The starting design is a 74-residue minibinder made of two helices joined by a short loop. It is modeled against an HTH psq-type domain-containing protein, whose sequence here may cover only one domain.

Target sequence: MNSAELGAIARRNAGLLEQIQKAQQEIEERQRLIRRLQAEMKESVKASGAKVTPGVCACVKDSVQRGNSYAEVGQAFGISKATVSLIVNNKYRTKSLLKGT

Starting design: MSEEEMEKLLEKIKKKLKAIKKINEIKIDFLEAALKKGDASDTKDKLIKALKENNAKIDKALELLEELERESKS

Folding the sequences together gives this model.
Amino acid sequence: MNSAELGAIARRNAGLLEQIQKAQQEIEERQRLIRRLQAEMKESVKASGAKVTPGVCACVKDSVQRGNSYAEVGQAFGISKATVSLIVNNKYRTKSLLKGT
Amino acid sequence: MSEEEMEKLLEKIKKKLKAIKKINEIKIDFLEAALKKGDASDTKDKLIKALKENNAKIDKALELLEELERESKS
Repeated sequence: MNSAELGAIARRNAGLLEQIQKAQQEIEERQRLIRRLQAEMKESVKASGAKVTPGVCACVKDSVQRGNSYAEVGQAFGISKATVSLIVNNKYRTKSLLKGT
Repeated sequence: MSEEEMEKLLEKIKKKLKAIKKINEIKIDFLEAALKKGDASDTKDKLIKALKENNAKIDKALELLEELERESKS
């Protein structure tokens, strides 16, 4: 492989890395939007007085059953890994659930 | 940058992107289930759109990573 060919490969690799870094930047911008929308949704839920509903508990159990780790599920739902464990093991109590479950 | 350092950087980026994608998929599953039960809102619709769009960007970034890995090994 001659010097011109090595130079062309190096330029293409630098371009790919730049595109990857730009994509990471765009992904982070979208994560900030997602965090803002989640915060907006949590403010609406606070008005209703519930943070972890029976529906959330069912989804947490289902997600763990699909093979997602407690840490991943906790990160997705904005709750601690310990809370996920309590939910999965039927040890988590919600105020709305105390009446019938 | 050495070939070894490049490989470690690419693997670190790849692992992070895959983790973000998996978290986003869990969120999408939850939000779509809520919509099916009639617990809809404009914020939930916006979240689903944003999550899916971000996963599309992640998929493109993963494709670029794979292309760069192939090039560095050939």

The binder's second helix runs along a long target helix, covering a hydrophobic stripe that includes the target's Leu16, Ile20, Ile27, Ile34, Leu37 and Met41. The binder's first helix flanks the same stripe and reaches a second patch around the target's Cys59, Ala76 and Phe77. Salt bridges line the edges. All structures and effects on binding described here are computed estimates, and none has been tested by experiment.

Each design alters the parent sequence, meaning the best one so far. The first changes binder Ala50 to Val in the second helix, where the alanine only grazes the target's Leu33, Ile34 and Leu37. The variant is predicted to bind about equally well, and the parent stays. Valine makes firmer contact with target Leu33 and Ile34, but that seems too small an addition to matter alone.

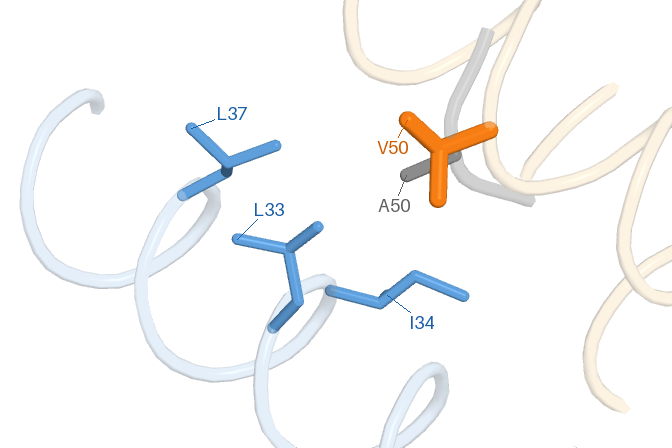
Ala50 to Val beside target Leu33, Ile34 and Leu37, with the old side chain in gray, the new one in orange and target residues in blue. Here and below, any dashes link polar atoms that lie close in one sampled model; the discussion ignores those that don't recur across predictions.

In the binder's loop, Asp39, which has no lasting contact with the target, changes to Val. The models class this variant as affinity-preserving, and it is not kept. Valine does not reach the target either, which likely explains why losing the charge matters so little.

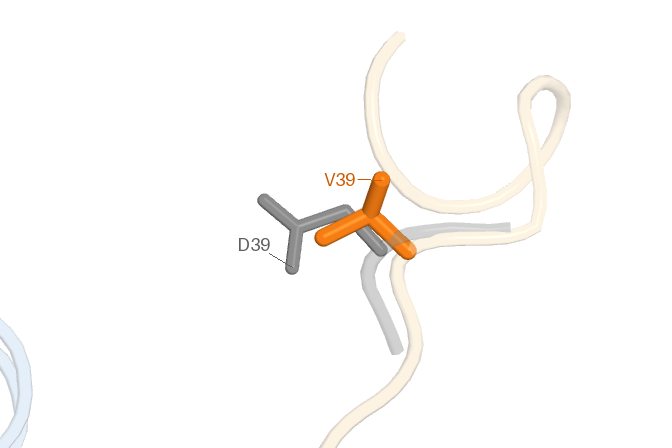
Asp39 to Val, with no target residue near enough to be drawn.

The next design changes binder Ala61 to Gly, removing a second-helix methyl group that brushes target Ile20, Ala23 and Ile27. Predicted binding is essentially the same, so the parent stands. Glycine stays faintly in touch with target Ala23 alone, and binder Asn54 loses its close fit against target Ile27. Those contacts apparently contribute little.

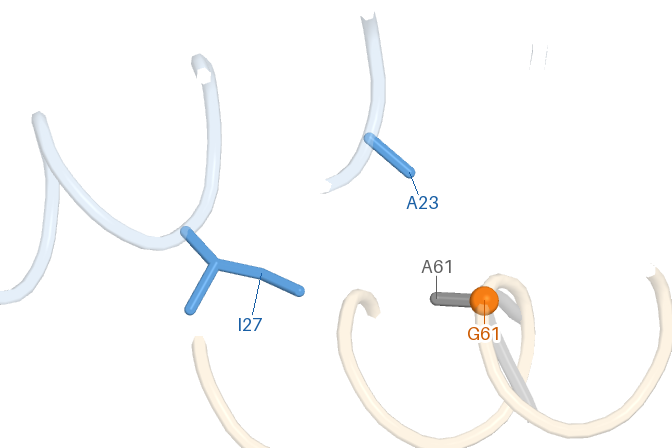
Ala61 to Gly near target Ala23 and Ile27.

One turn further along, binder Leu65, which rests on target Ile20, changes to Gln. This moves predicted binding neither up nor down and is set aside. Glutamine still lies against Ile20, and binder Ile26 picks up target Val73. The carbon portion of glutamine may be enough to cover this spot.

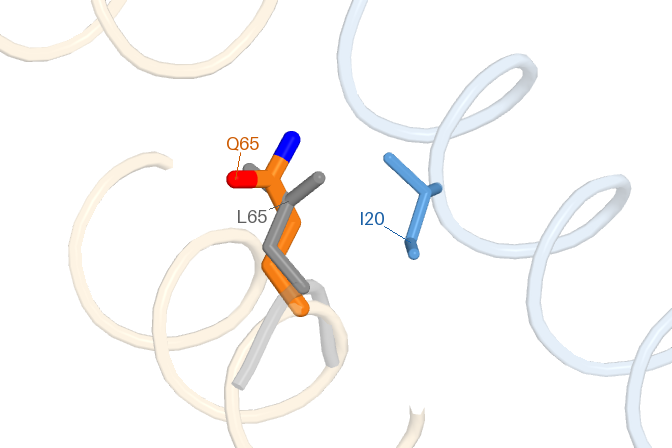
Leu65 to Gln next to target Ile20.

In the binder's first helix, Phe30 changes to Gly, removing a ring that sits against target Val56, Cys59 and Phe77. Modeled engagement of the target persists about unchanged, and Phe30 stays. Glycine only skims Cys59 and Phe77, but binder Ile26 now meets target Phe77, and other contacts come and go along both helices. This resettling may make up for the missing ring.

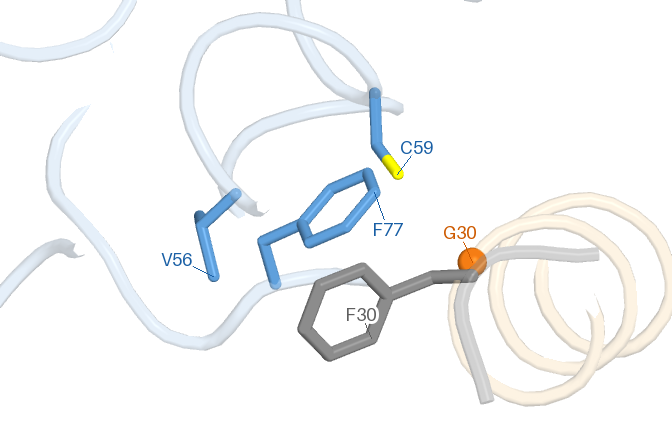
Phe30 to Gly facing target Val56, Cys59 and Phe77.

The next design combines four binder changes: Leu17 to Asn, Ala50 to Val, Lys57 to Ile and Leu65 to Ile. In the parent, Leu17 touches target Ile27, Ala50 grazes the hydrophobic stripe, and Leu65 touches target Ile20. Lys57 forms a salt bridge with target Glu26 while lying close to the like charge of target Arg30. This binder is a stronger predicted hit and becomes the parent sequence, with all four changes.

Asn17 now hydrogen-bonds to target Gln24, Val50 meets target Arg30, Leu33 and Ile34, and Ile65 keeps target Ile20. Ile57 spans target Ala23, Glu26, Ile27 and Arg30, trading the salt bridge for broader nonpolar contact without charge repulsion. That trade is a plausible contributor, but no single change can be credited, and Val50 alone made no clear difference.

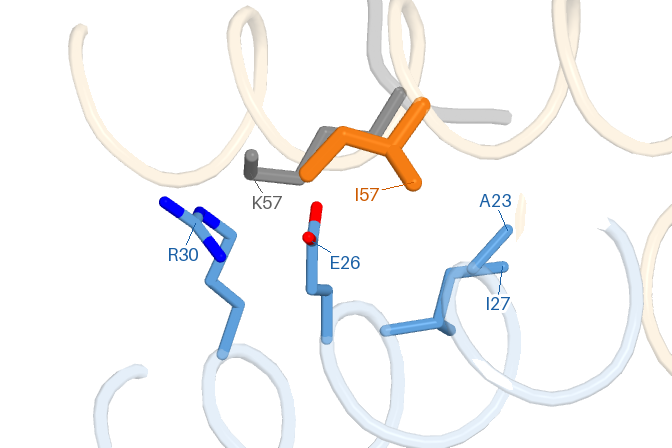
Lys57 to Ile among target Ala23, Glu26, Ile27 and Arg30.

Binder Glu53, a second-helix residue salt-bridged to target Arg30, changes to Asp. The variant is expected to bind about as well as the parent and is not adopted. The shorter acid hardly reaches Arg30 and the bridge disappears, suggesting that this ion pair is dispensable.

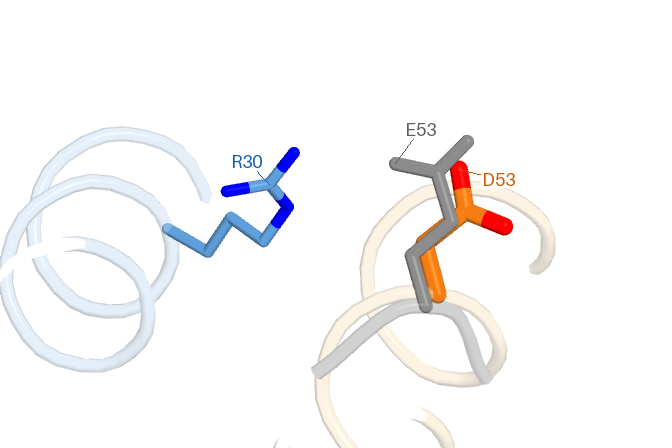
Glu53 to Asp beside target Arg30.

Binder Lys27, in the first helix, changes to Gln. The lysine hydrogen-bonds to target Gln38 and leans on target Ala76. By prediction the change preserves affinity, and lysine is retained. Glutamine bonds to the backbone of Ala76 instead, while binder Ile26 gains target Val73 and binder Ile20 loses target Gln31. One hydrogen bond seems to stand in for the other.

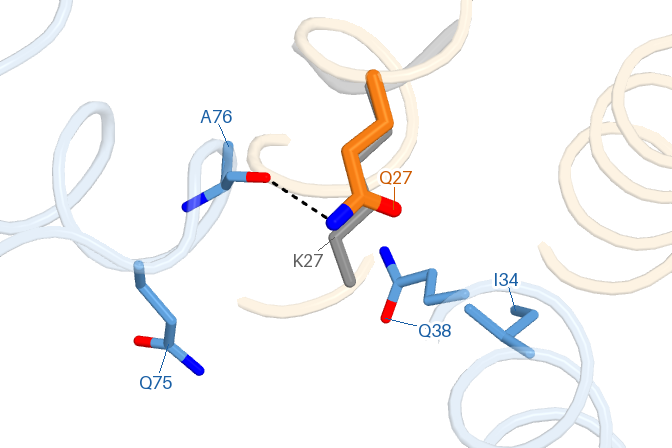
Lys27 to Gln near target Ile34, Gln38, Gln75 and Ala76.

Midway along the second helix, binder Asn54 changes to Ser. The asparagine lies against target Ile27 and Arg30 and hydrogen-bonds to target Gln31. Computed binding is about the same, leaving the parent in place. Serine gives up Ile27 but keeps Arg30 and the hydrogen bond. Binder Asn24 also bonds to target Gln31 and binder Ile26 reaches target Phe77, perhaps offsetting the smaller side chain.

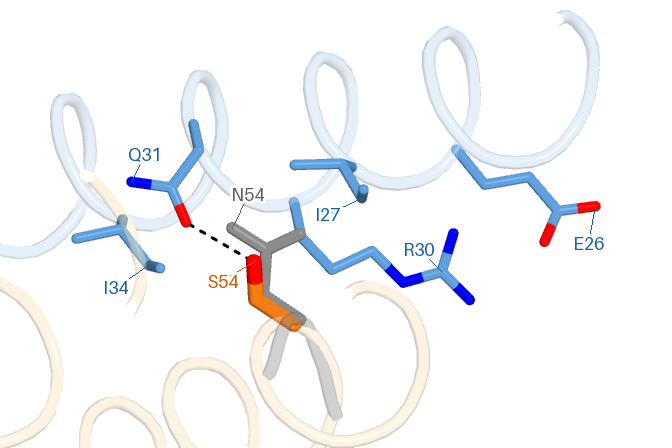
Asn54 to Ser with target Ile27, Arg30 and Gln31 nearby.

Binder Ile57, which covers target Ala23, Glu26, Ile27 and Arg30, changes to Tyr. Predicted binding shifts in neither direction, so isoleucine remains. Tyrosine keeps all of these partners except Ala23, and binder Asn54 exchanges its snug contact with target Ile27 for a hydrogen bond to that residue's backbone. Either uncharged side chain appears to cover this surface adequately.

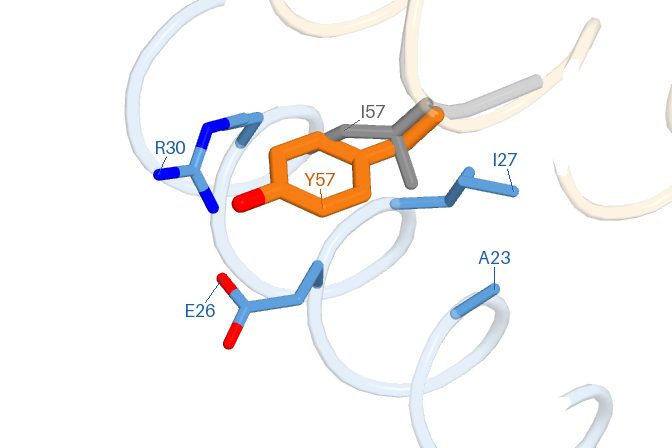
Ile57 to Tyr over target Ala23, Glu26, Ile27 and Arg30.

Another design changes binder Asn54 to Leu, replacing the amide that bonds to target Gln31 and adjoins target Ile27 and Arg30. Engagement holds steady in the models, and the change is dropped. Leucine loses the hydrogen bond, keeps the other two contacts and adds target Ile34. Taken with the serine result, this suggests that polar and nonpolar contacts serve about equally here.

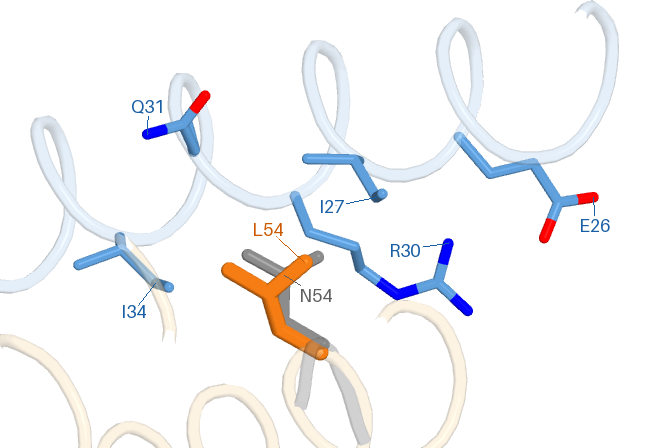
Asn54 to Leu amid target Ile27, Arg30, Gln31 and Ile34.

Binder Leu64, lying against target Gln19 and Ile20 from the second helix, changes to Asn. The result is a predicted hit comparable to the parent, which is retained. Asparagine touches target Leu16 and Ile20 and hydrogen-bonds to Gln19, while binder Leu68 loses target Leu17. With both polar and nonpolar neighbors, the site can presumably use either chemistry.

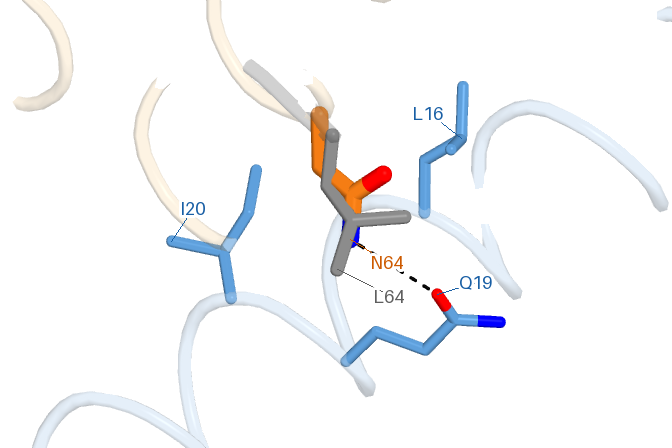
Leu64 to Asn by target Leu16, Gln19 and Ile20.

Near the start of the second helix, binder Lys44, in only glancing contact with target Met41, changes to Phe. The variant is predicted to bind about equally and is not carried forward. The ring does settle against Met41, a natural partner for an aromatic group, but one more contact at this edge seems to add little.

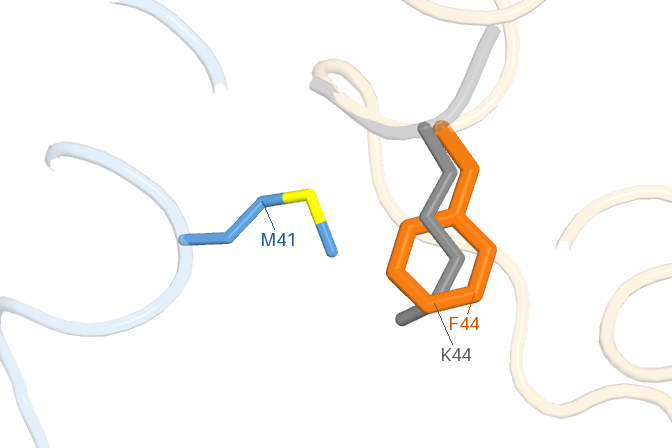
Lys44 to Phe next to target Met41.

Binder Phe30, still against target Val56, Cys59 and Phe77, changes to Ser. This variant is modeled as affinity-preserving, and the parent is unchanged. Serine keeps Cys59 and Phe77 and lets go of Val56. As with glycine, the implication is that the phenyl ring is not essential.

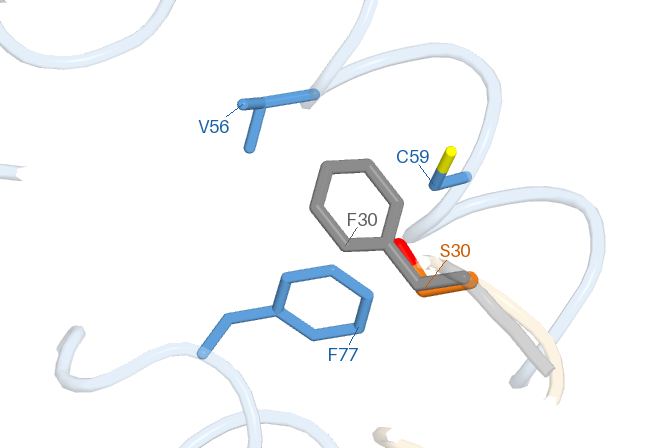
Phe30 to Ser facing target Val56, Cys59 and Phe77.

The same binder residue, with the same three target neighbors, then changes from Phe30 to Trp. Predicted binding is stronger, and this design becomes the parent sequence. Tryptophan keeps target Cys59 and Phe77, gives up target Val56 and reaches Met41 on the long target helix. Since glycine, serine and phenylalanine fare alike, the gain probably comes from a ring large enough to bridge the two target surfaces.

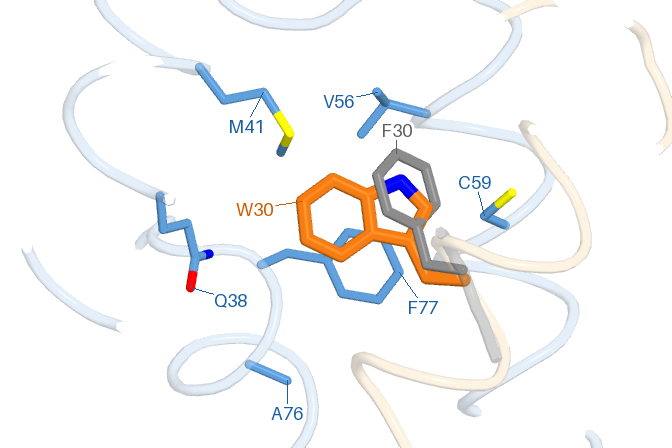
Phe30 to Trp surrounded by target Gln38, Met41, Val56, Cys59, Ala76 and Phe77.

In the second helix, binder Leu51, which presses on target Ile34, changes to Ala. This pushes predicted binding upward, and Ala51 joins the parent sequence. Alanine scarcely reaches Ile34, so its own contacts do not explain the gain. Elsewhere, binder Asn24 bonds to target Gln31, binder Asn54 bonds to the backbone of target Ile27, and binder Thr43 meets target Glu40. Less bulk may let the helices seat more comfortably, although each of those hydrogen bonds also appeared in an earlier design without a gain.

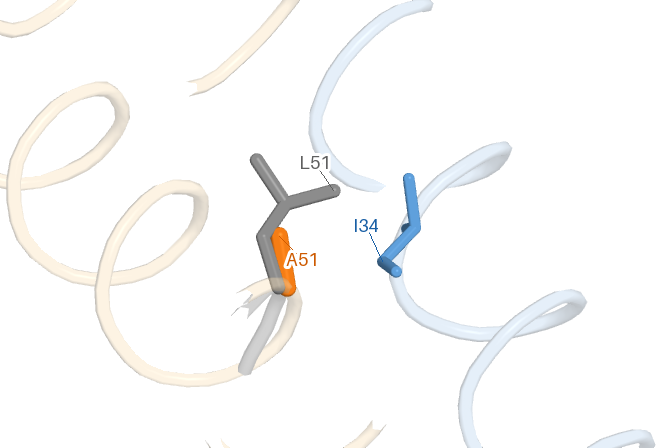
Leu51 to Ala beside target Ile34.

The next design combines four binder changes: Ile23 to Pro, Asp29 to Leu, Glu53 to Asp and Leu68 to Val. In the parent, Ile23 lies against target Glu72, Gln75 and Ala76, and Asp29 forms a salt bridge with target Arg66. Glu53 now only brushes target Arg30, while Leu68 nestles among target Asn13, Leu16, Leu17 and Ile20. Predicted engagement of the target wanes sharply, and none of the changes is kept.

Pro23 loses target Glu72, Leu29 has no stable partner, Asp53 remains marginal, and Val68 holds only target Leu16. A few contacts form elsewhere, but binder Lys22 loses its salt bridge to target Glu72 and binder Met6 loses target Leu17. Asp53 was tolerated alone in an earlier parent, so suspicion falls on a proline distorting the first helix, the lost salt bridges and the shortened side chain at binder position 68. Their shares cannot be separated.

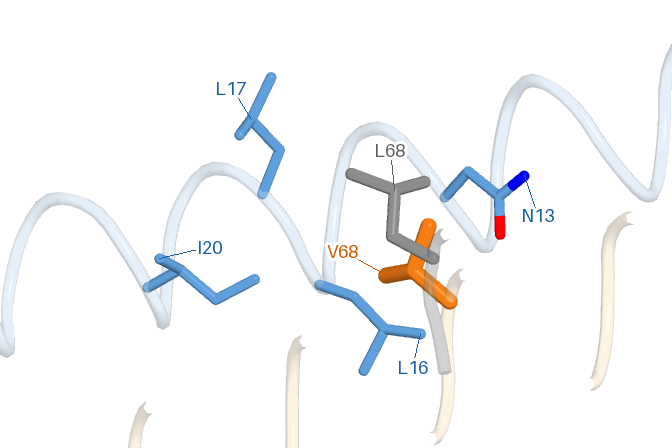
Leu68 to Val near target Asn13, Leu16, Leu17 and Ile20.

Binder Ile65, resting on target Ile20, changes to Val. This binder is a comparable hit in the predictions, so isoleucine stays. Valine keeps the contact, and binder Lys27 gains one with target Ile34. Every side chain tried at binder position 65 reaches Ile20, which suggests an undemanding site.

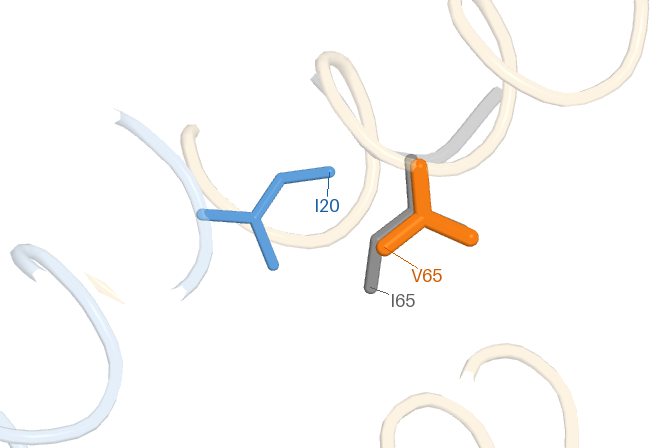
Ile65 to Val against target Ile20.

The best design overall carries Leu17 to Asn, Phe30 to Trp, Ala50 to Val, Leu51 to Ala, Lys57 to Ile and Leu65 to Ile. It is predicted to bind far better than the starting design, and its interface is modeled with confidence.

Final design: MSEEEMEKLLEKIKKKNKAIKKINEIKIDWLEAALKKGDASDTKDKLIKVAKENNAIIDKALELIEELERESKS

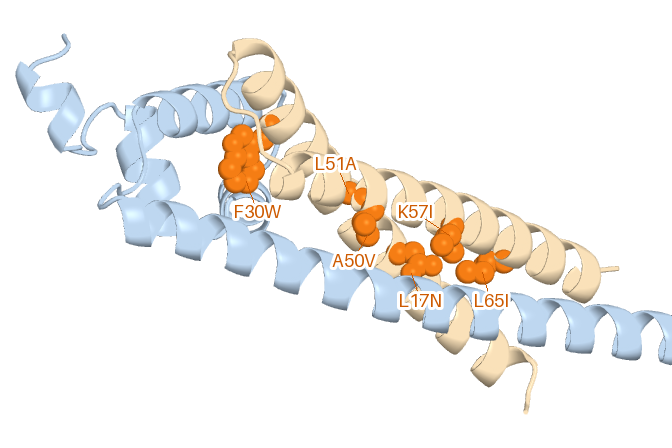
The whole final complex, with the target in pale blue, the binder in pale orange and side chains that differ from the start as orange spheres.

For this target, the predictions favor a binder that covers the long hydrophobic stripe and ties it to the patch around target Cys59 and Phe77. Binder Leu47, Val50, Ile57, Ile58 and Leu68 supply much of the nonpolar cover on the stripe, while binder Ile23 and Ile26 cover the area around target Ala76. The clearest single preferences are tryptophan at binder position 30, where it also reaches target Met41, and small alanine rather than leucine at 51. Position 57 accepts isoleucine or tyrosine between target Glu26 and Arg30. Around this core, binder Asn17, Asn24, Lys27 and Asn54 hydrogen-bond to the target's glutamines, and binder Lys22, Asp29 and Glu71 pair with target Glu72, Arg66 and Arg12, respectively.

Binder positions 27, 39, 44, 53, 54, 61, 64 and 65 tolerate the single changes tried, and adding hydrophobic bulk at 39, 44 or 54 brings no predicted benefit. What the predictions disfavor is the combination of a proline within the first helix, loss of the acid facing target Arg66 and a shorter side chain at binder position 68, so each of those is best treated with caution.